The target is a MOSC domain-containing protein from Rhodobacterales.

Target sequence: MTASLARIFRHPVKSIGFEEIRNASLSEGRVLPFDRIWAISTMEARFDSPLSDWAPKRDFVRGAAAPGLMAVAAHTHDDGSIEFTHPELWHLRVDLDDPADQAKLIAWLKPLWPANRPAPRAVEKPGLALTDSREAFVSILSLDSLDDLSARSGKMLSPPRFRGNLWLRGMAPWAERDLVGRRLRIGTTAEIEIVEPITRCRATCASPETGTEDFNTLGALKEITGDTTFGLFGLVRRAGEIARDDAVEVLP

Starting binder sequence: MSLKDRVLDLLANLEDPEQYIELAADYARYKPAFDALERGEEPAGGVTEEEMRALVERHLKKVHDQ

This is the structural model for those sequences.
Amino acid sequence: MTASLARIFRHPVKSIGFEEIRNASLSEGRVLPFDRIWAISTMEARFDSPLSDWAPKRDFVRGAAAPGLMAVAAHTHDDGSIEFTHPELWHLRVDLDDPADQAKLIAWLKPLWPANRPAPRAVEKPGLALTDSREAFVSILSLDSLDDLSARSGKMLSPPRFRGNLWLRGMAPWAERDLVGRRLRIGTTAEIEIVEPITRCRATCASPETGTEDFNTLGALKEITGDTTFGLFGLVRRAGEIARDDAVEVLP
Amino acid sequence: MSLKDRVLDLLANLEDPEQYIELAADYARYKPAFDALERGEEPAGGVTEEEMRALVERHLKKVHDQ
């Protein structure tokens, strides 16, 4: 296989903001650095803030509940502050370790949040990634498959719609589905074991450019593949530096 | 520019957390009115353009008085 790592994304806050990056340091058994290290709890969360351990997605602000969140872009500055943008909101730059800035982010999100759902409560940072499962997955996706999905829909779909990490180029469309159980080397040393496909939810029906539901992503996936999966969960098995344009090799 | 643009510019530059939270809450509550005025339309629900201007001016005064 002659694929390459074409694009890399991280999502410092669960469900809120996508950030394209050029490189990352992978560590065995860990998510992509700075991926989902914060989340916003809701008033119905079943823990008292501050959160000190993993909690299920139902306790947090989620894109499936608020399509507008899908259009939030993020940029992390060298000083650790995060800059958020959205087509309908003002430009916001915050230090999420600062309680006053946490309150600013909570207030910033409210125009995007449905009034009939439990309100955002607090910024949480439990010291571990707030992934949808307790597993410290890194996601791997195919741009070739995204291009095929786009072509069939008559619409250009962009990577942030799927909130994935590592986007590969150079495979036949949908061939990545055959990688489950295989091990990938990215660059010279990093290795990821492909564990399972990713089941997608309604959040992927929202445009990352506008924050409105503009495509029946789940219906299209079901028609093409027979299920609603897109992309793969992997576990880092060997640490290493990865960068855009690195070669990707399927190991024996 | 539009009242919406003025509020968004103010929010982007407001450092005081209490003033920021108050203005952000008003923006969220009245976003449809700000959007309507930006399009050159009258806001729905009995809110007037003059009331929206007065709202924005009250926030500007608070920021200026600090």
């Amino acid at each position: 296989m002659t694929a390459s790592l074409a694009r890399i994304f991280r999502h410092p806050v669960k469900s809120i903001g996508f950030e394209e990056i050029r490189n990352a340091s992978l560590s065995e058994g860990r998510v992509l650095p700075f991926d989902r290290i914060w989340a916003i709890s809701t008033m119905e969360a079943r823990f008292d803030s501050p959160l000190s351990d993993w909690a299920p997605k139902r306790d947090f602000v989620r894109g499936a509940a608020a399509p507008g969140l899908m259009a939030v872009a993020a940029h992390t500055h060298d000083d650790g502050s995060i800059e958020f943008t959205h087509p309908e909101l003002w430009h916001l730059r915050v230090d999420l370790d600062d309680p006053a800035d946490q309150a600013k982010l909570i207030a910033w999100l409210k125009p995007l949040w449905p009034a009939n759902r439990p309100a955002p409560r607090a910024v949480e940072k439990p010291g571990l990634a707030l992934t949808d499962s307790r597993e410290a997955f890194v996601s791997i996706l195919s741009l070739d498959s995204l291009d095929d999905l786009s072509a069939r829909s008559g619409k250009m779909l962009s990577p942030p719609r799927f909130r994935g990490n590592l986007w590969l180029r150079g495979m036949a469309p949908w061939a990545e589905r055959d990688l489950v159980g295989r091990r990938l080397r990215i660059g010279t040393t990093a290795e990821i074991e492909i564990v399972e496909p990713i089941t997608r939810c309604r959040a992927t029906c929202a445009s990352p450019e506008t924050g409105t539901e503009d495509f029946n992503t789940l219906g299209a996936l079901k028609e093409i593949t027979g299920d609603t999966t897109f992309g793969l969960f992997g576990l880092v098995r060997r640490a290493g530096e990865i960068a855009r344009d690195d070669a990707v090799e399927v190991l024996p | 520019m539009s009242l919406k643009d003025r509020v968004l510019d103010l929010l982007a530059n407001l450092e005081d957390p209490e003033q920021y939270i108050e203005l952000a809450a008003d923006y969220a509550r009245y976003k449809p009115a700000f959007d309507a005025l930006e399009r050159g339309e009258e806001p729905a629900g009995g809110v007037t353009e003059e009331e929206m201007r007065a709202l924005v001016e009250r926030h500007l005064k608070k920021v200026h008085d600090q």

All structures and binding outcomes here are predicted by a model, and none has been measured.

## Round 1: Position 27

What does Tyr27Leu do in the binder's second helix? Predicted affinity falls. Tyr27 hydrogen-bonds to the backbone of target Glu88 and rests against target Trp90 and Pro111, whereas the variant cannot be placed reliably. Leucine lacks both the ring and the hydroxyl, and either loss could matter.

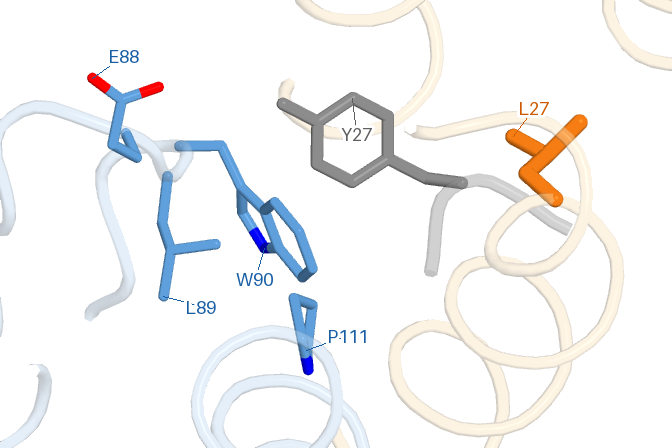
Tyr27Leu overlaid on the earlier pose near target Glu88, Trp90 and Pro111, with the old side chain gray, the new one orange and target residues blue. Here and below, any dashes link polar atoms that lie close in one sampled model; some don't hold up in repeat predictions, and the text doesn't count them.

## Round 2: Positions 11 and 27

How does Leu11Val/Tyr27Arg fare? It is predicted to bind worse, and its position on the target is uncertain. Both original residues touch target Trp90. Valine shortens the reach from the first helix and arginine replaces a ring with a flexible, charged chain, so either could be responsible.

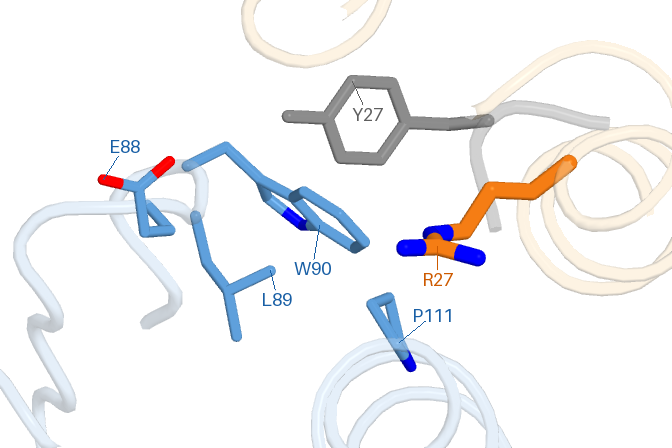
Tyr27Arg overlaid on the earlier pose near target Glu88, Trp90 and Pro111.

## Round 3: Positions 15 and 20

What follows from Glu15Gln/Tyr20Glu? The pair is predicted to be damaging, and no dependable binding mode emerges. Binder Tyr20 lies against target Trp90, Leu92 and Lys104, hydrogen-bonding to Trp90 and the Lys104 backbone. Glutamate probably suits this largely nonpolar patch poorly. Loop residue Glu15 bonds to Lys104 through its backbone, which glutamine could also do.

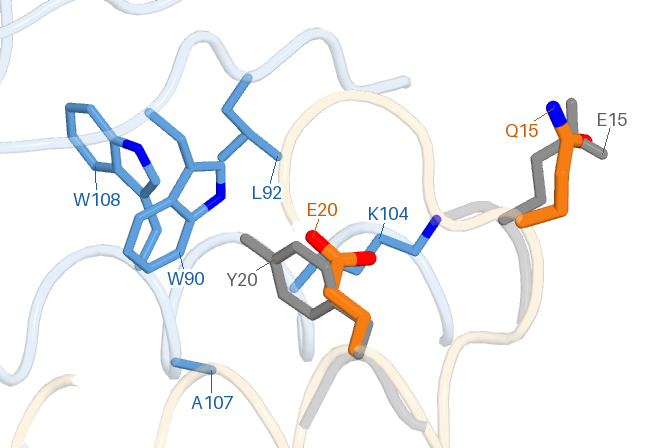
Tyr20Glu and Glu15Gln overlaid on the earlier pose near target Trp90, Leu92 and Lys104.

## Round 4: Position 4

What is the effect of Lys4Gln in the first helix? It is predicted to destabilize the complex. Lys4 forms a salt bridge with target Glu88, and with neutral glutamine the placement becomes doubtful, suggesting that the charge pair helps anchor the binder.

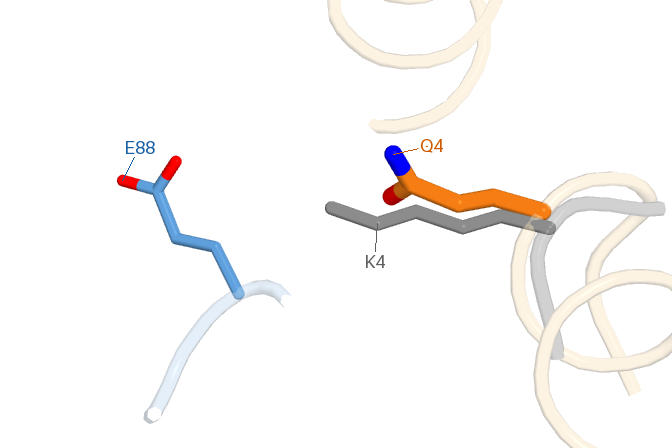
Lys4Gln beside target Glu88.

## Round 5: Positions 11, 12 and 27

Where does Leu11Ile/Ala12Ile/Tyr27Val rank? It ranks worse than the running best, with no trustworthy pose. Leu11 and Tyr27 both meet target Trp90, while Ala12 only grazes Trp90 and His91. All the replacements branch close to the backbone, which helices tend to disfavor, but their effects cannot be separated.

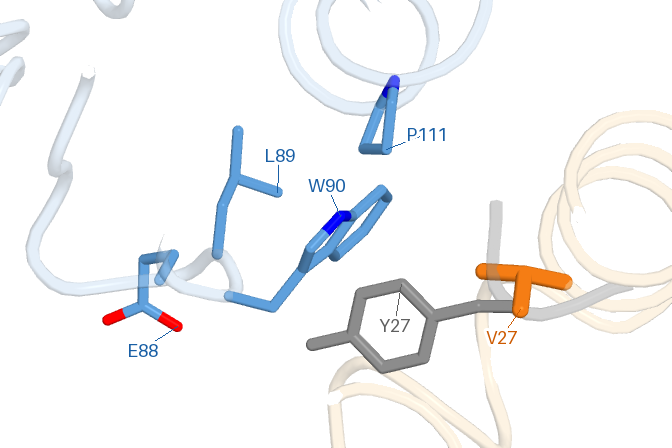
Tyr27Val overlaid on the earlier pose near target Glu88, Trp90 and Pro111.

## Round 6: Positions 12 and 32

What happens with Ala12Asp/Pro32Ala? Predicted affinity drops, and the docking is unresolved. Aspartate brings a charge to the edge of target Trp90 and His91. Binder Pro32 has no consistent contact with the target, though replacing it could alter the second helix.

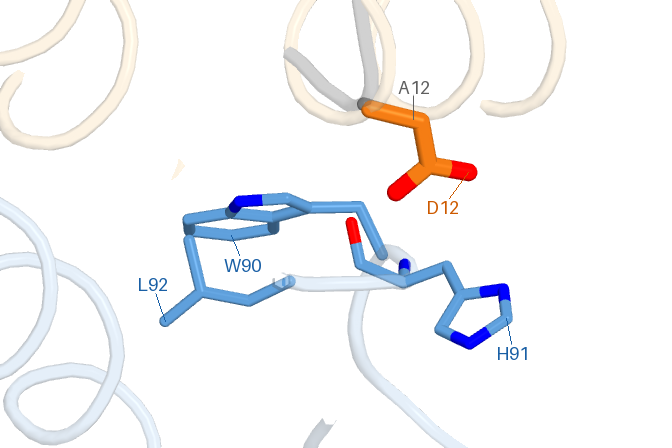
Ala12Asp overlaid on the earlier pose near target Trp90, His91 and Leu92.

## Round 7: Position 20

How does Tyr20Leu compare with the running best? It is predicted to bind worse, without a reliable pose. Leucine is hydrophobic, but cannot reproduce tyrosine's flat face or side-chain hydrogen bonding around target Trp90 and Lys104. Nonpolar character alone seems insufficient.

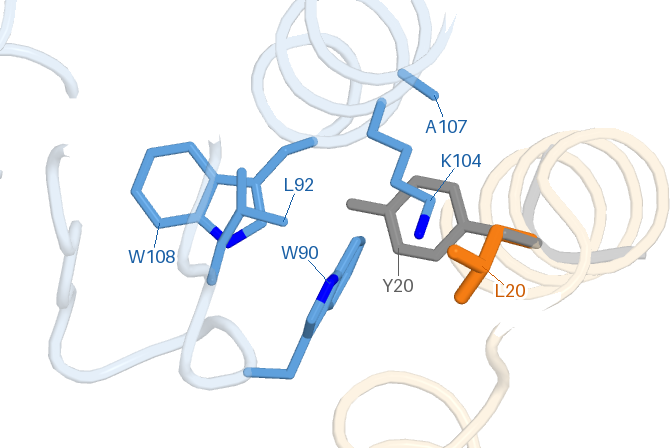
Tyr20Leu overlaid on the earlier pose near target Trp90, Leu92 and Lys104.

## Round 8: Position 12

What does Ala12Ile do on its own? It is predicted to be damaging. Alanine's light touch on target Trp90 and His91 gives way to an uncertain arrangement. There may be little room here, or the first helix may prefer alanine.

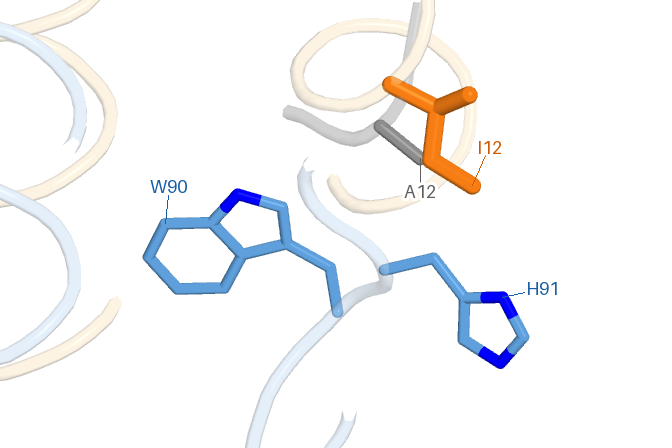
Ala12Ile beside target Trp90 and His91.

## Round 9: Positions 12 and 42

How does Ala12Asp/Glu42Asp perform? It ranks worse, again with doubtful placement. Binder Glu42 sits in a loop with no lasting target contact. Aspartate beside target Trp90 and His91 is shared with round 6, making it the likelier cause, though it is not tested alone.

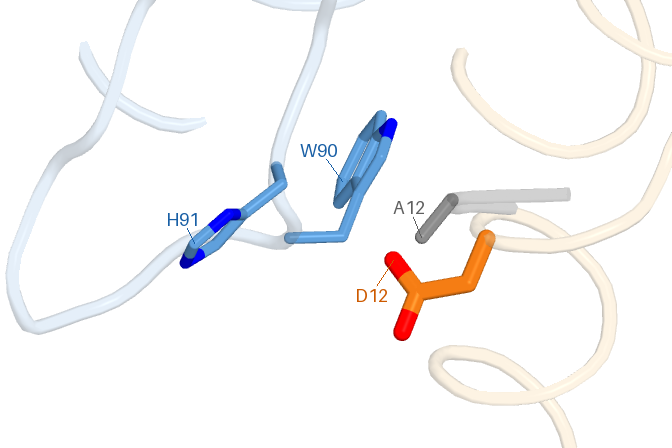
Ala12Asp beside target Trp90 and His91.

## Round 10: Positions 8 and 12

What comes of Leu8Arg/Ala12Ser? The pair is predicted to destabilize the complex, and no clear pose results. Binder Leu8 nestles against target Leu89 and Trp90, where a charged group may be unwelcome. Serine adds polarity nearby and could also contribute.

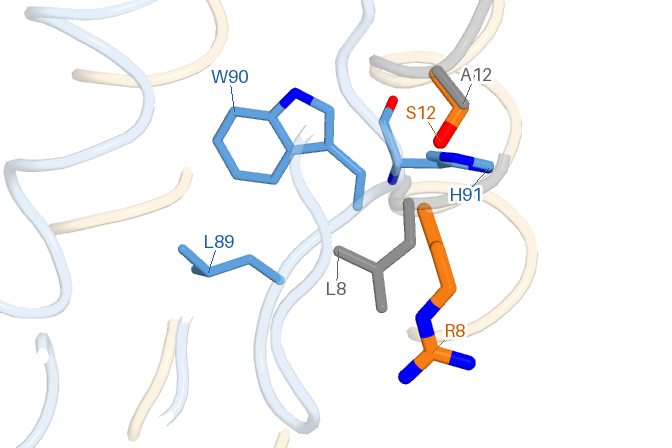
Leu8Arg and Ala12Ser overlaid on the earlier pose near target Leu89, Trp90 and His91.

## Round 11: Positions 20, 23 and 25

How does the second helix respond to Tyr20Asp/Leu23Pro/Ala25Asn? Predicted affinity falls, and the binder's position is unsettled. Aspartate removes the ring that meets target Trp90, Leu92 and Lys104. Binder Leu23 and Ala25 make no regular target contact, but a proline could disrupt their helix. The starting design remains the running best.

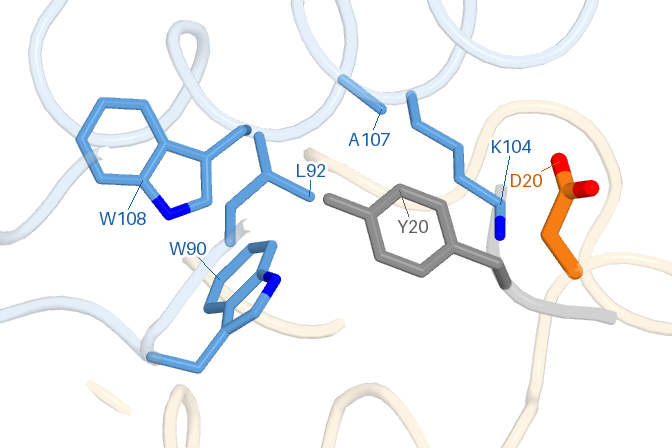
Tyr20Asp overlaid on the earlier pose near target Trp90, Leu92 and Lys104.

## Round 12: Position 21

What does Ile21Leu change? Predicted affinity rises sharply, and this becomes the running best. Isoleucine in the second helix only brushes target Ala103 and Ala107, whereas leucine settles against Ala103. Moving the branch outward probably improves the fit to the target's helix, and leucine also favors helical structure. The gain comes despite losing binder Glu15's backbone bond to target Lys104 and binder Ala24's contact with Ala107.

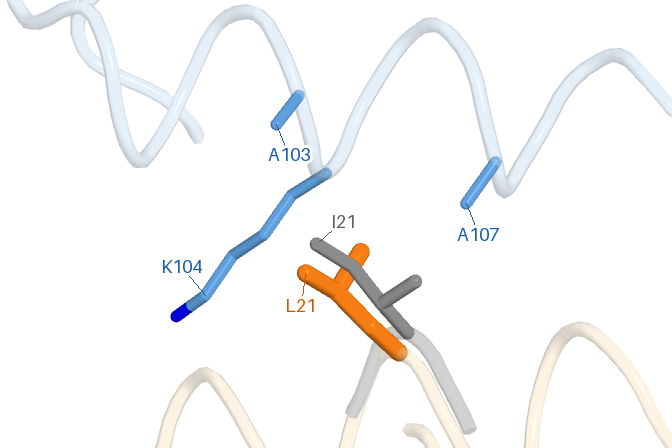
Ile21Leu beside target Ala103, Lys104 and Ala107.

## Round 13: Positions 8, 18 and 60

What happens when Leu8Phe/Glu18Ala/Leu60Arg is added? The set is predicted to be advantageous and is carried forward. Phe8 keeps leucine's contacts with target Leu89 and Trp90 and also reaches Glu88. Binder positions 18 and 60 have no stable target contact before or after, so the larger ring is a plausible, but unproven, source of the gain.

Other contacts shift too. Binder Glu15 regains its bond to target Lys104, Pro17 meets target Ala100, and Lys31 trades packing against target Glu88 for Pro111. Binder Tyr27 loses its bond to the Glu88 backbone, and Ala28 loses contact with target Lys110.

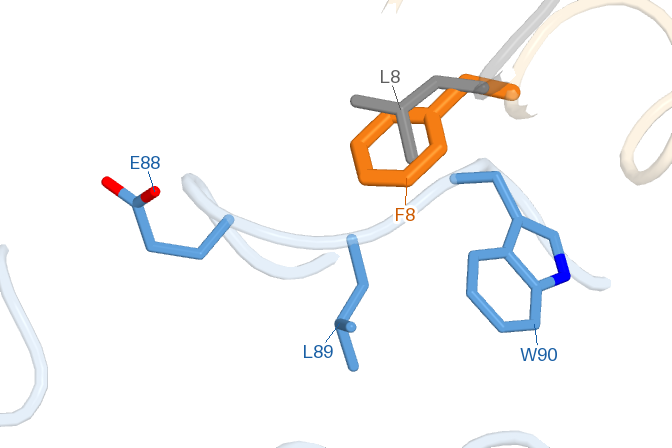
Leu8Phe beside target Glu88, Leu89 and Trp90.

## Round 14: Position 21

What is the result of Leu21Asn? It is predicted to bind worse than the running best. Leucine's close contact with target Ala103 becomes a faint touch on Ala103, Lys104 and Ala107. Together with the isoleucine comparison, this suggests that both shape and nonpolar character count here.

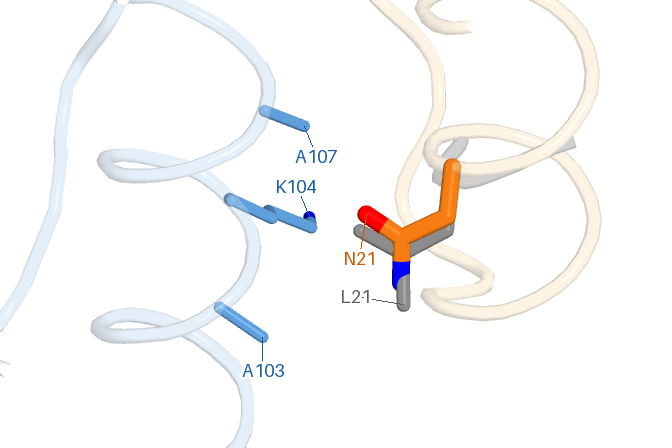
Leu21Asn beside target Ala103, Lys104 and Ala107.

## Round 15: Position 20

How does Tyr20Phe fare? Predicted affinity falls. The ring still lies against target Trp90, Leu92 and Lys104, but the hydrogen bonds to Trp90 and the Lys104 backbone disappear. Since only the hydroxyl is removed, those bonds appear to add something beyond the packing.

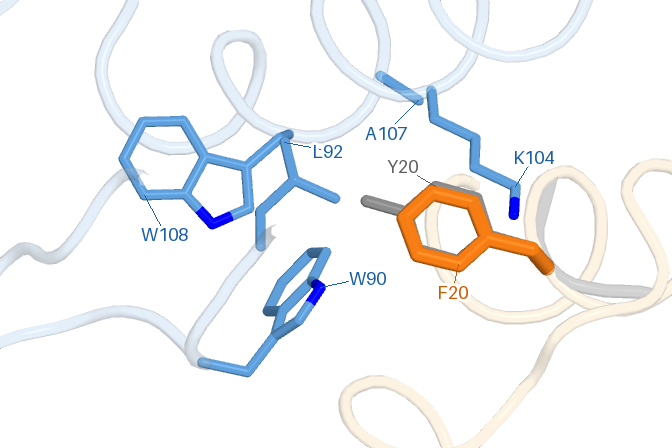
Tyr20Phe beside target Trp90, Leu92 and Lys104.

## Round 16: Positions 15 and 17

What do we get from Glu15Asn/Pro17Val? The pair is predicted to stabilize the complex and joins the running best. Early in the second helix, Val17 retains proline's contact with target Ala100 and adds Lys104. Asn15 gives up the backbone bond to Lys104 and makes no persistent contact. Broader packing may outweigh that loss, but neither edit is tested alone.

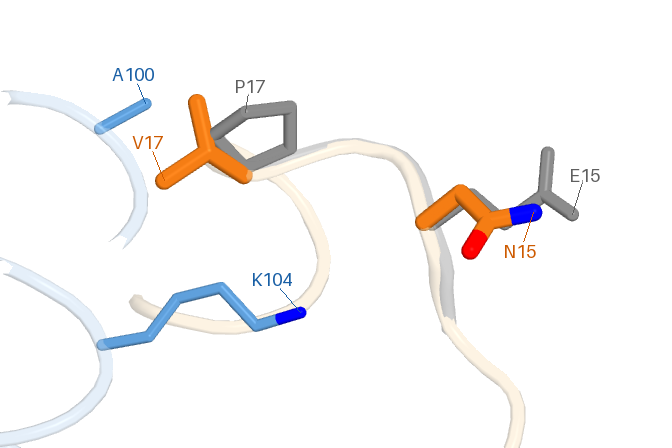
Pro17Val and Glu15Asn beside target Ala100 and Lys104.

## Round 17: Positions 17, 20 and 60

Where does Val17Pro/Tyr20Phe/Arg60Pro rank? It ranks far worse, and the binder cannot be docked with confidence. The set removes the valine touching target Ala100 and Lys104 and the hydroxyl examined in round 15. Binder Arg60 has no regular target contact, but proline there may break the third helix. Each edit's share is unknown.

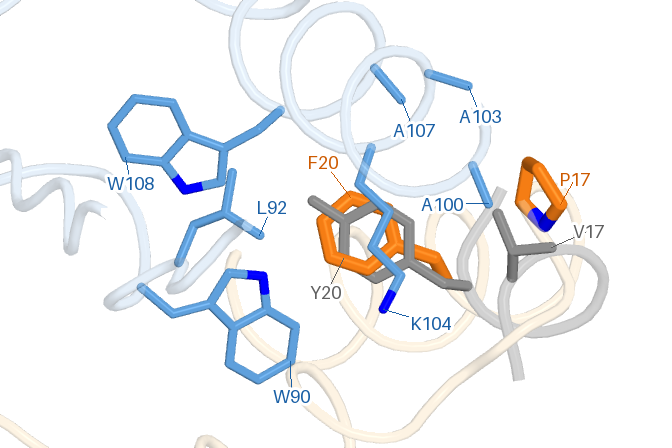
Tyr20Phe and Val17Pro beside target Trp90, Leu92, Ala100 and Lys104.

## What the target wants

The best design comes from round 16 and carries Leu8Phe/Glu15Asn/Pro17Val/Glu18Ala/Ile21Leu/Leu60Arg. It is predicted to bind far better than the start, with a confidently modelled interface.

Final binder sequence: MSLKDRVFDLLANLNDVAQYLELAADYARYKPAFDALERGEEPAGGVTEEEMRALVERHRKKVHDQ

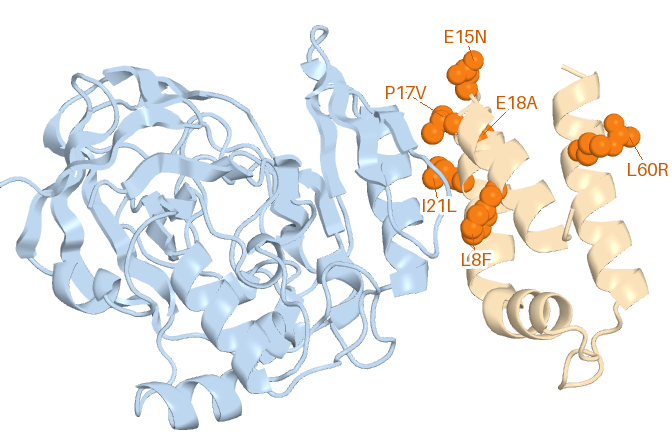
The whole final complex, with the target pale blue, the binder pale orange and side chains that differ from the start as orange spheres.

The predictions favor surrounding target Trp90 with aromatic and nonpolar side chains, supplied by binder Phe8, Leu11, Tyr20, Ala24 and Tyr27. Position 20 does best with tyrosine's ring and hydroxyl together. Tyr27 also reaches target Pro111, as does binder Lys31, and a positive charge at binder position 4 pairs with target Glu88.

Along the target's helix, the predictions favor leucine at binder position 21 against Ala103, the single edit with the clearest gain. Val17 covers target Ala100 and Lys104, and the backbone of binder Leu14 bonds to Lys104. Support for Val17 and Phe8 comes only from combined edits.

The predictions argue against replacing either interface tyrosine, neutralizing Lys4, enlarging Ala12, or using isoleucine or asparagine at position 21. More tentatively, they disfavor new charges beside target Trp90 and prolines within the binder's helices.